The target was the bacterial damage-inducible protein DinB, represented by a sequence that may cover only one domain. Its site was a helical surface combining the N-terminal segment with a later stretch of charged and nonpolar residues. The binder was a 116-residue nanobody.

Target sequence: MARYNLWMNDKLYALVGKLDDAERKRDRGAFFRSIHGTLNHLLLADRRWMGRFTGDEERFAVRDASGRAIEITSLSQELYADFDDLSRERARTDADILAWVHQIDEQALSGDLTFTRGARC

Starting nanobody: QVQLQESGGGLVQAGGSLRLSCVASGRIPSNSLLVWFRQAPGKERKFVAAIKNKFTFYAESVKGRFTISRDNAKNTVHLQMNSLKPEDTAVYYCHSYDFGRMEGYWGKGTQVTVSS

Residues were numbered sequentially along each chain, without an antibody numbering scheme, and all mutations were in the nanobody. Every structure and effect reported here was computed, not measured. Each variant was compared with the incumbent, the best design up to that point.

The first variant, A50→L/K52→S, altered CDR2. The starting design had no reliable placement on the target, so the original residues had no assignable contacts. The pair was disfavored by the calculation. Its placement was also uncertain, leaving no structural explanation.

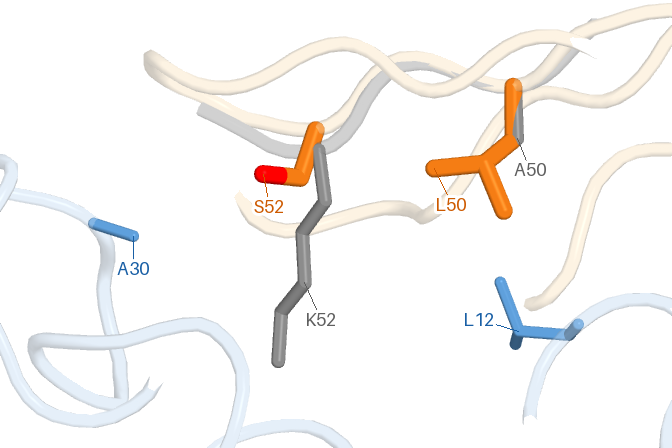
A50→L/K52→S near target L12 and A30, with the old binder laid onto the new pose, old side chains gray, new ones orange and target residues blue. Dashes in these pictures mark polar contacts in a single prediction; the text follows the consensus of the predictions, so the two can differ.

F57→M/M102→G changed CDR2 and CDR3 residues that likewise had no known partners. Computed binding went down. The pose remained unresolved, and the effects of the two mutations could not be separated.

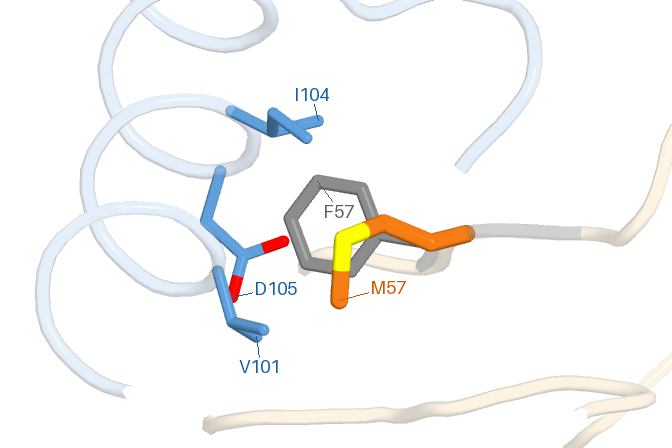
F57→M near target V101, I104 and D105, with the old binder laid onto the new pose.

L33→Y put a larger, aromatic side chain in place of a CDR1 leucine whose contacts were undefined. The predicted effect was negative. No dependable complex emerged to show why.

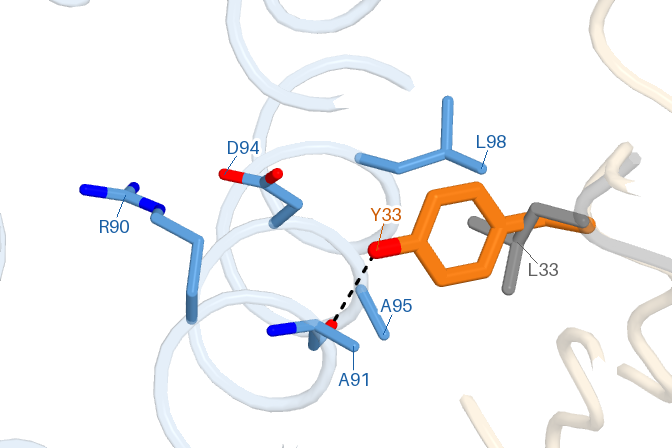
L33→Y with target A91, D94, A95 and L98.

G100→D added a carboxylate to CDR3, at a glycine with no established contacts. This variant came out far ahead in the prediction and became the incumbent. The nanobody now had a defined pose, in which D100 formed a salt bridge with target K11 despite lying near the like-charged target D10. That ion pair probably helped locate the loop, and replacing a flexible glycine may also have steadied it.

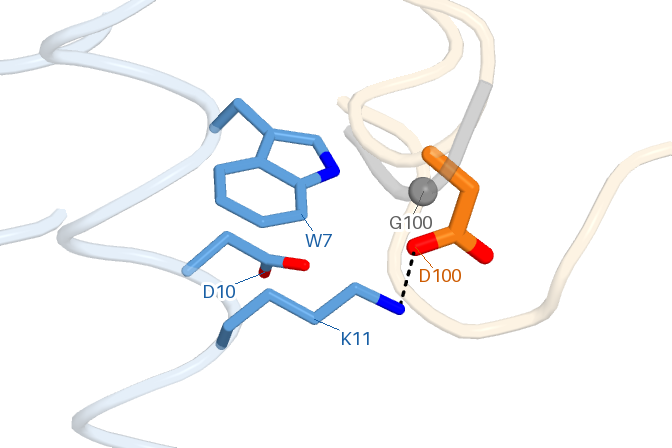
G100→D with target W7, D10 and K11.

K52→R exchanged the CDR2 lysine that formed a salt bridge with target D10. Computed binding was essentially unchanged, and lysine was retained. The arginine bridged both D10 and D94 of the target, while framework F37 gained contact with target A99. Either cation apparently suited this acidic spot, and the extra contacts brought no evident benefit.

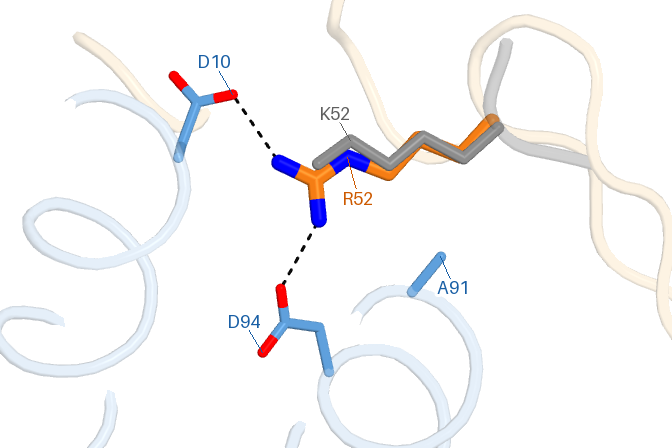
K52→R with target D10, A91 and D94.

In F57→I/G104→L, the phenylalanine had rested against target R88, A91 and R92, whereas the CDR3 glycine had no persistent partner. The calculation strongly disfavored the pair. The pose became unreliable. Isoleucine may have fitted poorly, or leucine may have distorted CDR3 at a position that needed glycine's flexibility.

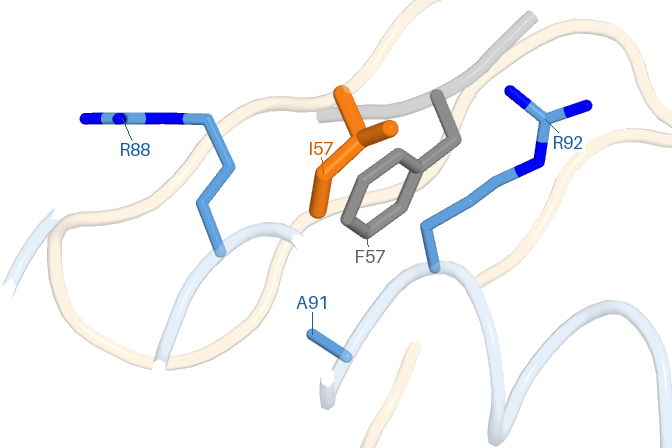
F57→I with target R88, A91 and R92.

F55→K/M102→L replaced a CDR2 ring lying against target S87 and R88 and a methionine touching target R3 and W7. Computed binding fell sharply. No credible placement remained. Lysine would bring positive charge next to R88, a plausible penalty, although the branched leucine could also have contributed.

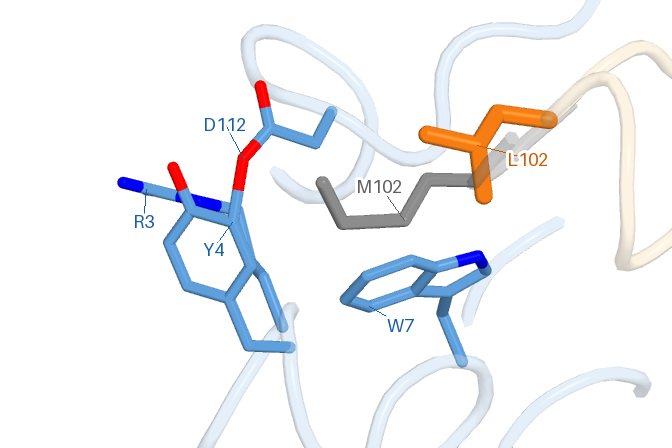
M102→L with target R3, Y4, W7 and D112.

F55→L/F99→R changed the same ring at target S87 and R88, together with a CDR3 phenylalanine contacting target L6 and D10. The predicted effect was strongly negative. The model could no longer position the nanobody with confidence. Losing aromatic packing in both loops was a likely cause, for which arginine's potential to pair with D10 did not compensate.

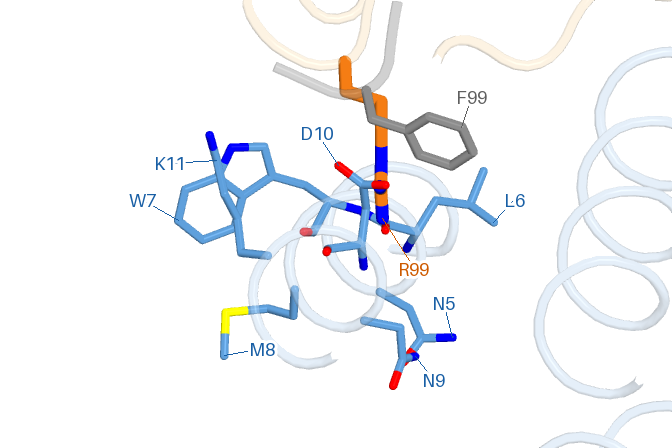
F99→R with target L6, W7, D10 and K11, the variant laid onto the earlier design's pose.

F55→L/T56→S shortened adjacent CDR2 residues. F55 had covered target S87 and R88, and T56 had made a backbone hydrogen bond to R88. The variant finished far behind in the prediction. Its pose was uncertain. Because serine can make the same backbone bond, the missing ring was the likelier cause, though a change in loop shape was not excluded.

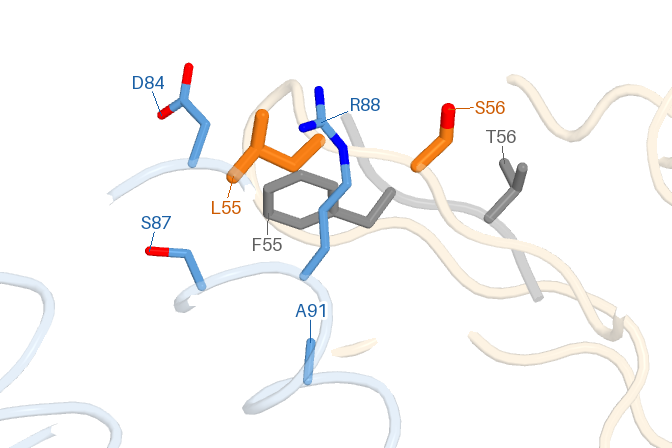
F55→L/T56→S with target D84, S87, R88 and A91.

H95→S/D100→L altered CDR3, where the histidine had packed against and hydrogen-bonded to target H102 and the aspartate had paired with target K11. Computed binding dropped steeply. The defined pose was lost. Leucine cannot form a salt bridge and serine offers little packing surface, so either mutation could have been responsible.

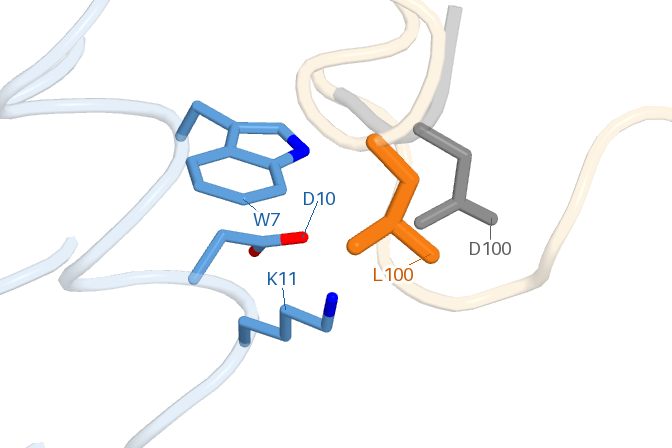
D100→L with target W7, D10 and K11.

F55→V/F57→M removed both CDR2 rings, which together had spanned target S87, R88, A91 and R92. This combination was heavily disfavored by the calculation. No trustworthy contacts could be assigned. The aliphatic replacements may have covered too little of the helix, consistent with the earlier variants lacking F55.

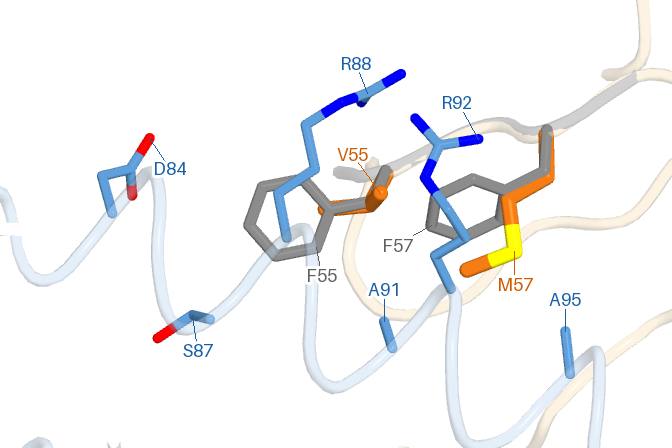
F55→V/F57→M with target S87, R88, A91 and R92, the variant laid onto the earlier design's pose.

L33→K introduced a charge where leucine had contacted target A95 and L98. The predicted effect was large and negative. The nanobody again lacked a reliable placement. Burying an ammonium group against this nonpolar patch would be costly, and nearby target D94 apparently did not offset that cost.

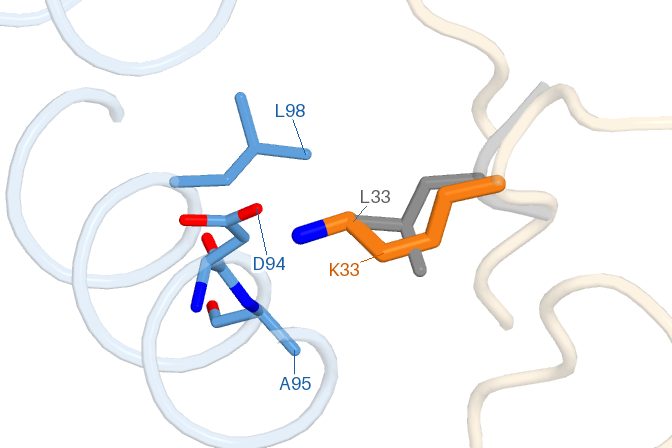
L33→K with target D94, A95 and L98, the variant laid onto the earlier design's pose.

F57→V/Y58→M replaced the ring at target R88, A91 and R92 and a neighboring tyrosine with no lasting target contact. Computed binding went up, and both mutations were carried forward. V57 still met R88 and R92, while M58 only grazed R92. Elsewhere, binder L33 traded target L98 for D94, binder V35 and F37 reached target A95, and target H102 lost its contact with F37 and its hydrogen bond with binder H95. These shifts suggested that the smaller side chains let the nanobody settle differently, but neither mutation could be credited alone.

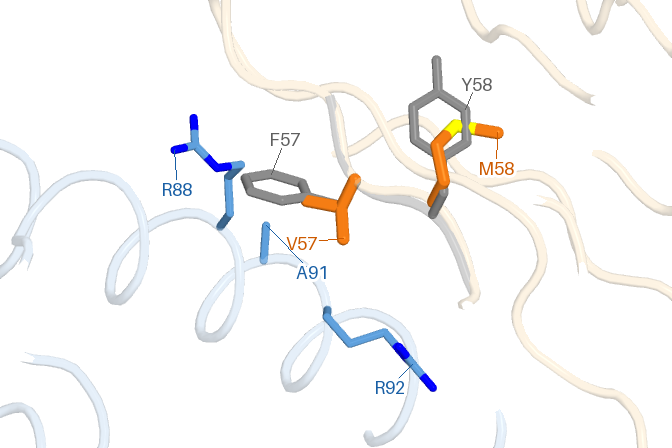
F57→V/Y58→M with target R88, A91 and R92, the old binder laid onto the new pose.

L33→M/N53→R changed the leucine now touching target D94 and A95 and a CDR2 asparagine with no consistent partner. The calculation favored this variant, making it the incumbent. M33 lay against target A91 and A95, whereas R53 made no stable contact. Binder N31 reached target D10, and binder F37 and V57 regained target H102 and A91, respectively. Target A95 lost contact with binder V35 and F37, and a salt bridge between binder E44 and target R59 disappeared. Flexible, nonpolar methionine may have fitted the alanine patch well, although an indirect contribution from R53 remained possible.

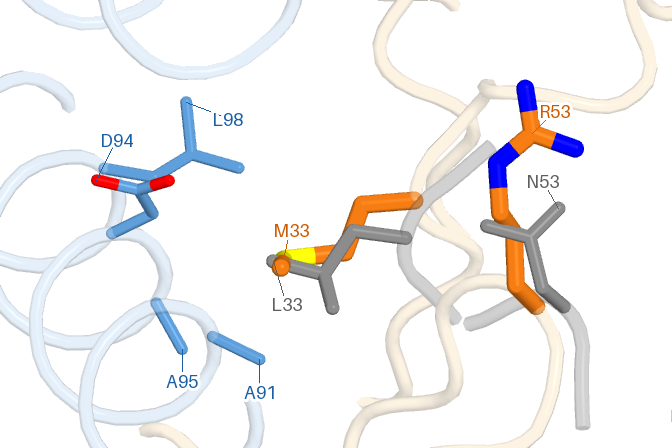
L33→M/N53→R with target A91, D94, A95 and L98.

K52→E/V57→F reversed the charge paired with target D10 and restored a ring where valine touched target A91 and R92. The pair came out far behind in the prediction. Its binding mode could not be established. Repulsion between glutamate and D10 was the most plausible reason, since phenylalanine had been compatible with a defined pose earlier.

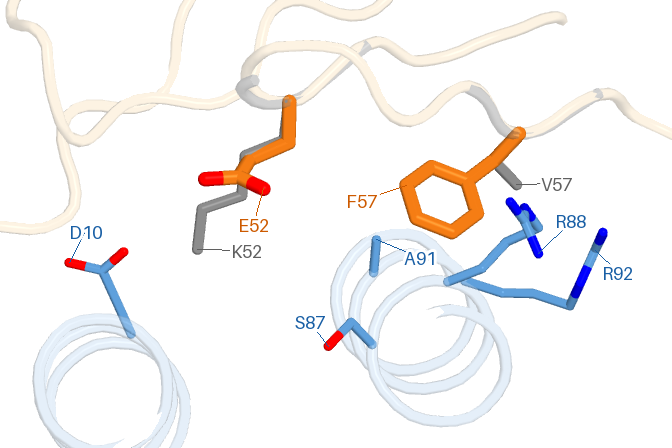
K52→E/V57→F with target D10, R88, A91 and R92, the variant laid onto the earlier design's pose.

K54→H/M102→W replaced a CDR2 lysine salt-bridged to target D84 and the methionine lying against target R3, Y4 and W7. Computed binding decreased substantially. H54 made only marginal contact with D84, while W102 kept the methionine's partners. New contacts from binder M33 to target D94 and from binder R45 to target E106, the latter a salt bridge, did not compensate. The lost ion pair with D84 offered the simplest explanation, though tryptophan's bulk may also have mattered.

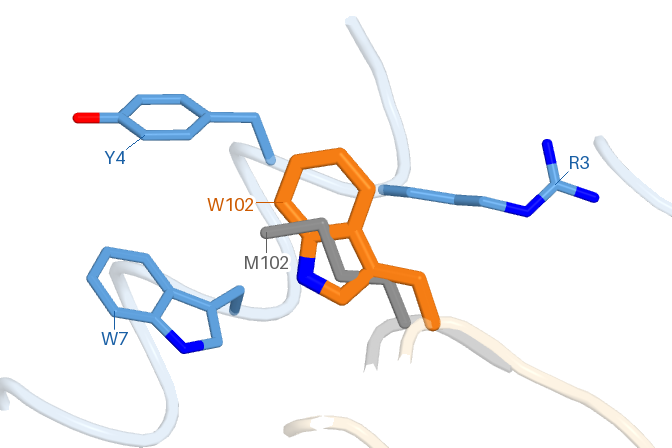
M102→W with target R3, Y4 and W7.

In F55→L/T56→G, the phenylalanine had covered target D84, S87 and R88, and the threonine had just brushed R88. The predicted effect was markedly negative. L55 reached only S87, and G56 remained at the edge of R88. Binder K54 lost its salt bridge to target D84, and binder N31 and H95 lost packing against target D10 and H102, respectively. Gains included a salt bridge from binder R53 to target D10, packing of binder V57 on target R88, and a backbone hydrogen bond from binder M58 to target R92. The smaller leucine and more flexible glycine probably loosened CDR2's hold on the helix.

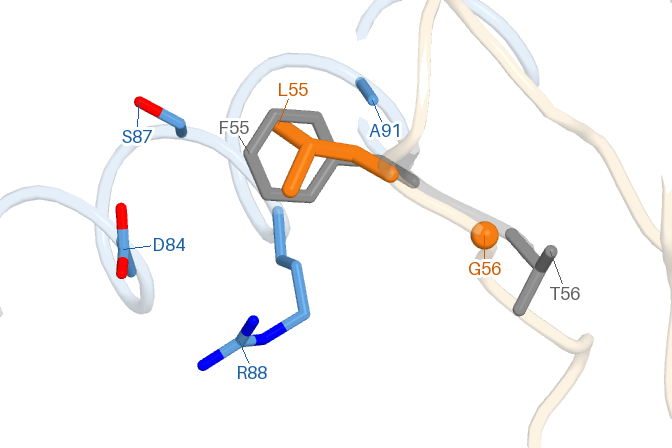
F55→L/T56→G with target D84, S87, R88 and A91.

The best design overall carried L33→M/N53→R/F57→V/Y58→M/G100→D. Its computed binding was far above that of the starting nanobody, and its interface was predicted with moderate confidence.

Final nanobody: QVQLQESGGGLVQAGGSLRLSCVASGRIPSNSMLVWFRQAPGKERKFVAAIKRKFTVMAESVKGRFTISRDNAKNTVHLQMNSLKPEDTAVYYCHSYDFDRMEGYWGKGTQVTVSS

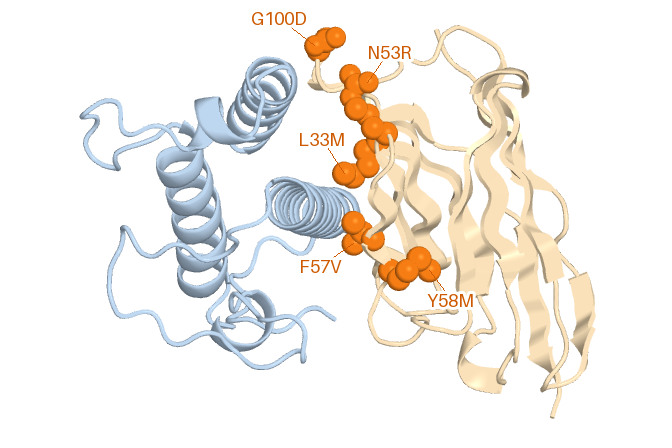
The whole final complex, with the target pale blue, the binder pale orange and side chains that differ from the start as orange spheres.

Overall, the predictions favored complementary charges around a largely nonpolar contact surface. The clearest gain came from an acidic residue at binder position 100, facing target K11. The preferred arrangement also placed lysine or arginine at 52, opposite target D10, and lysine at 54, opposite target D84.

For packing, the predictions favored aromatic F55 over target D84, S87 and R88, a nonpolar methionine or leucine at 33 near target A95, and V57 accompanied by M58 near target R92. In CDR3, the best design kept Y97 and F99 around target L6, M102 against target R3, Y4 and W7, and H95 at target H102. Framework F37, F47 and W106 added nonpolar contacts that were not tested by mutation.

The changes to avoid, by these calculations, were lysine or tyrosine at 33, removal of the ring at 55, and loss or reversal of the charges at 52, 54 and 100. Apart from those at position 33, these changes were tested only alongside a second mutation, so their individual costs remained inferences.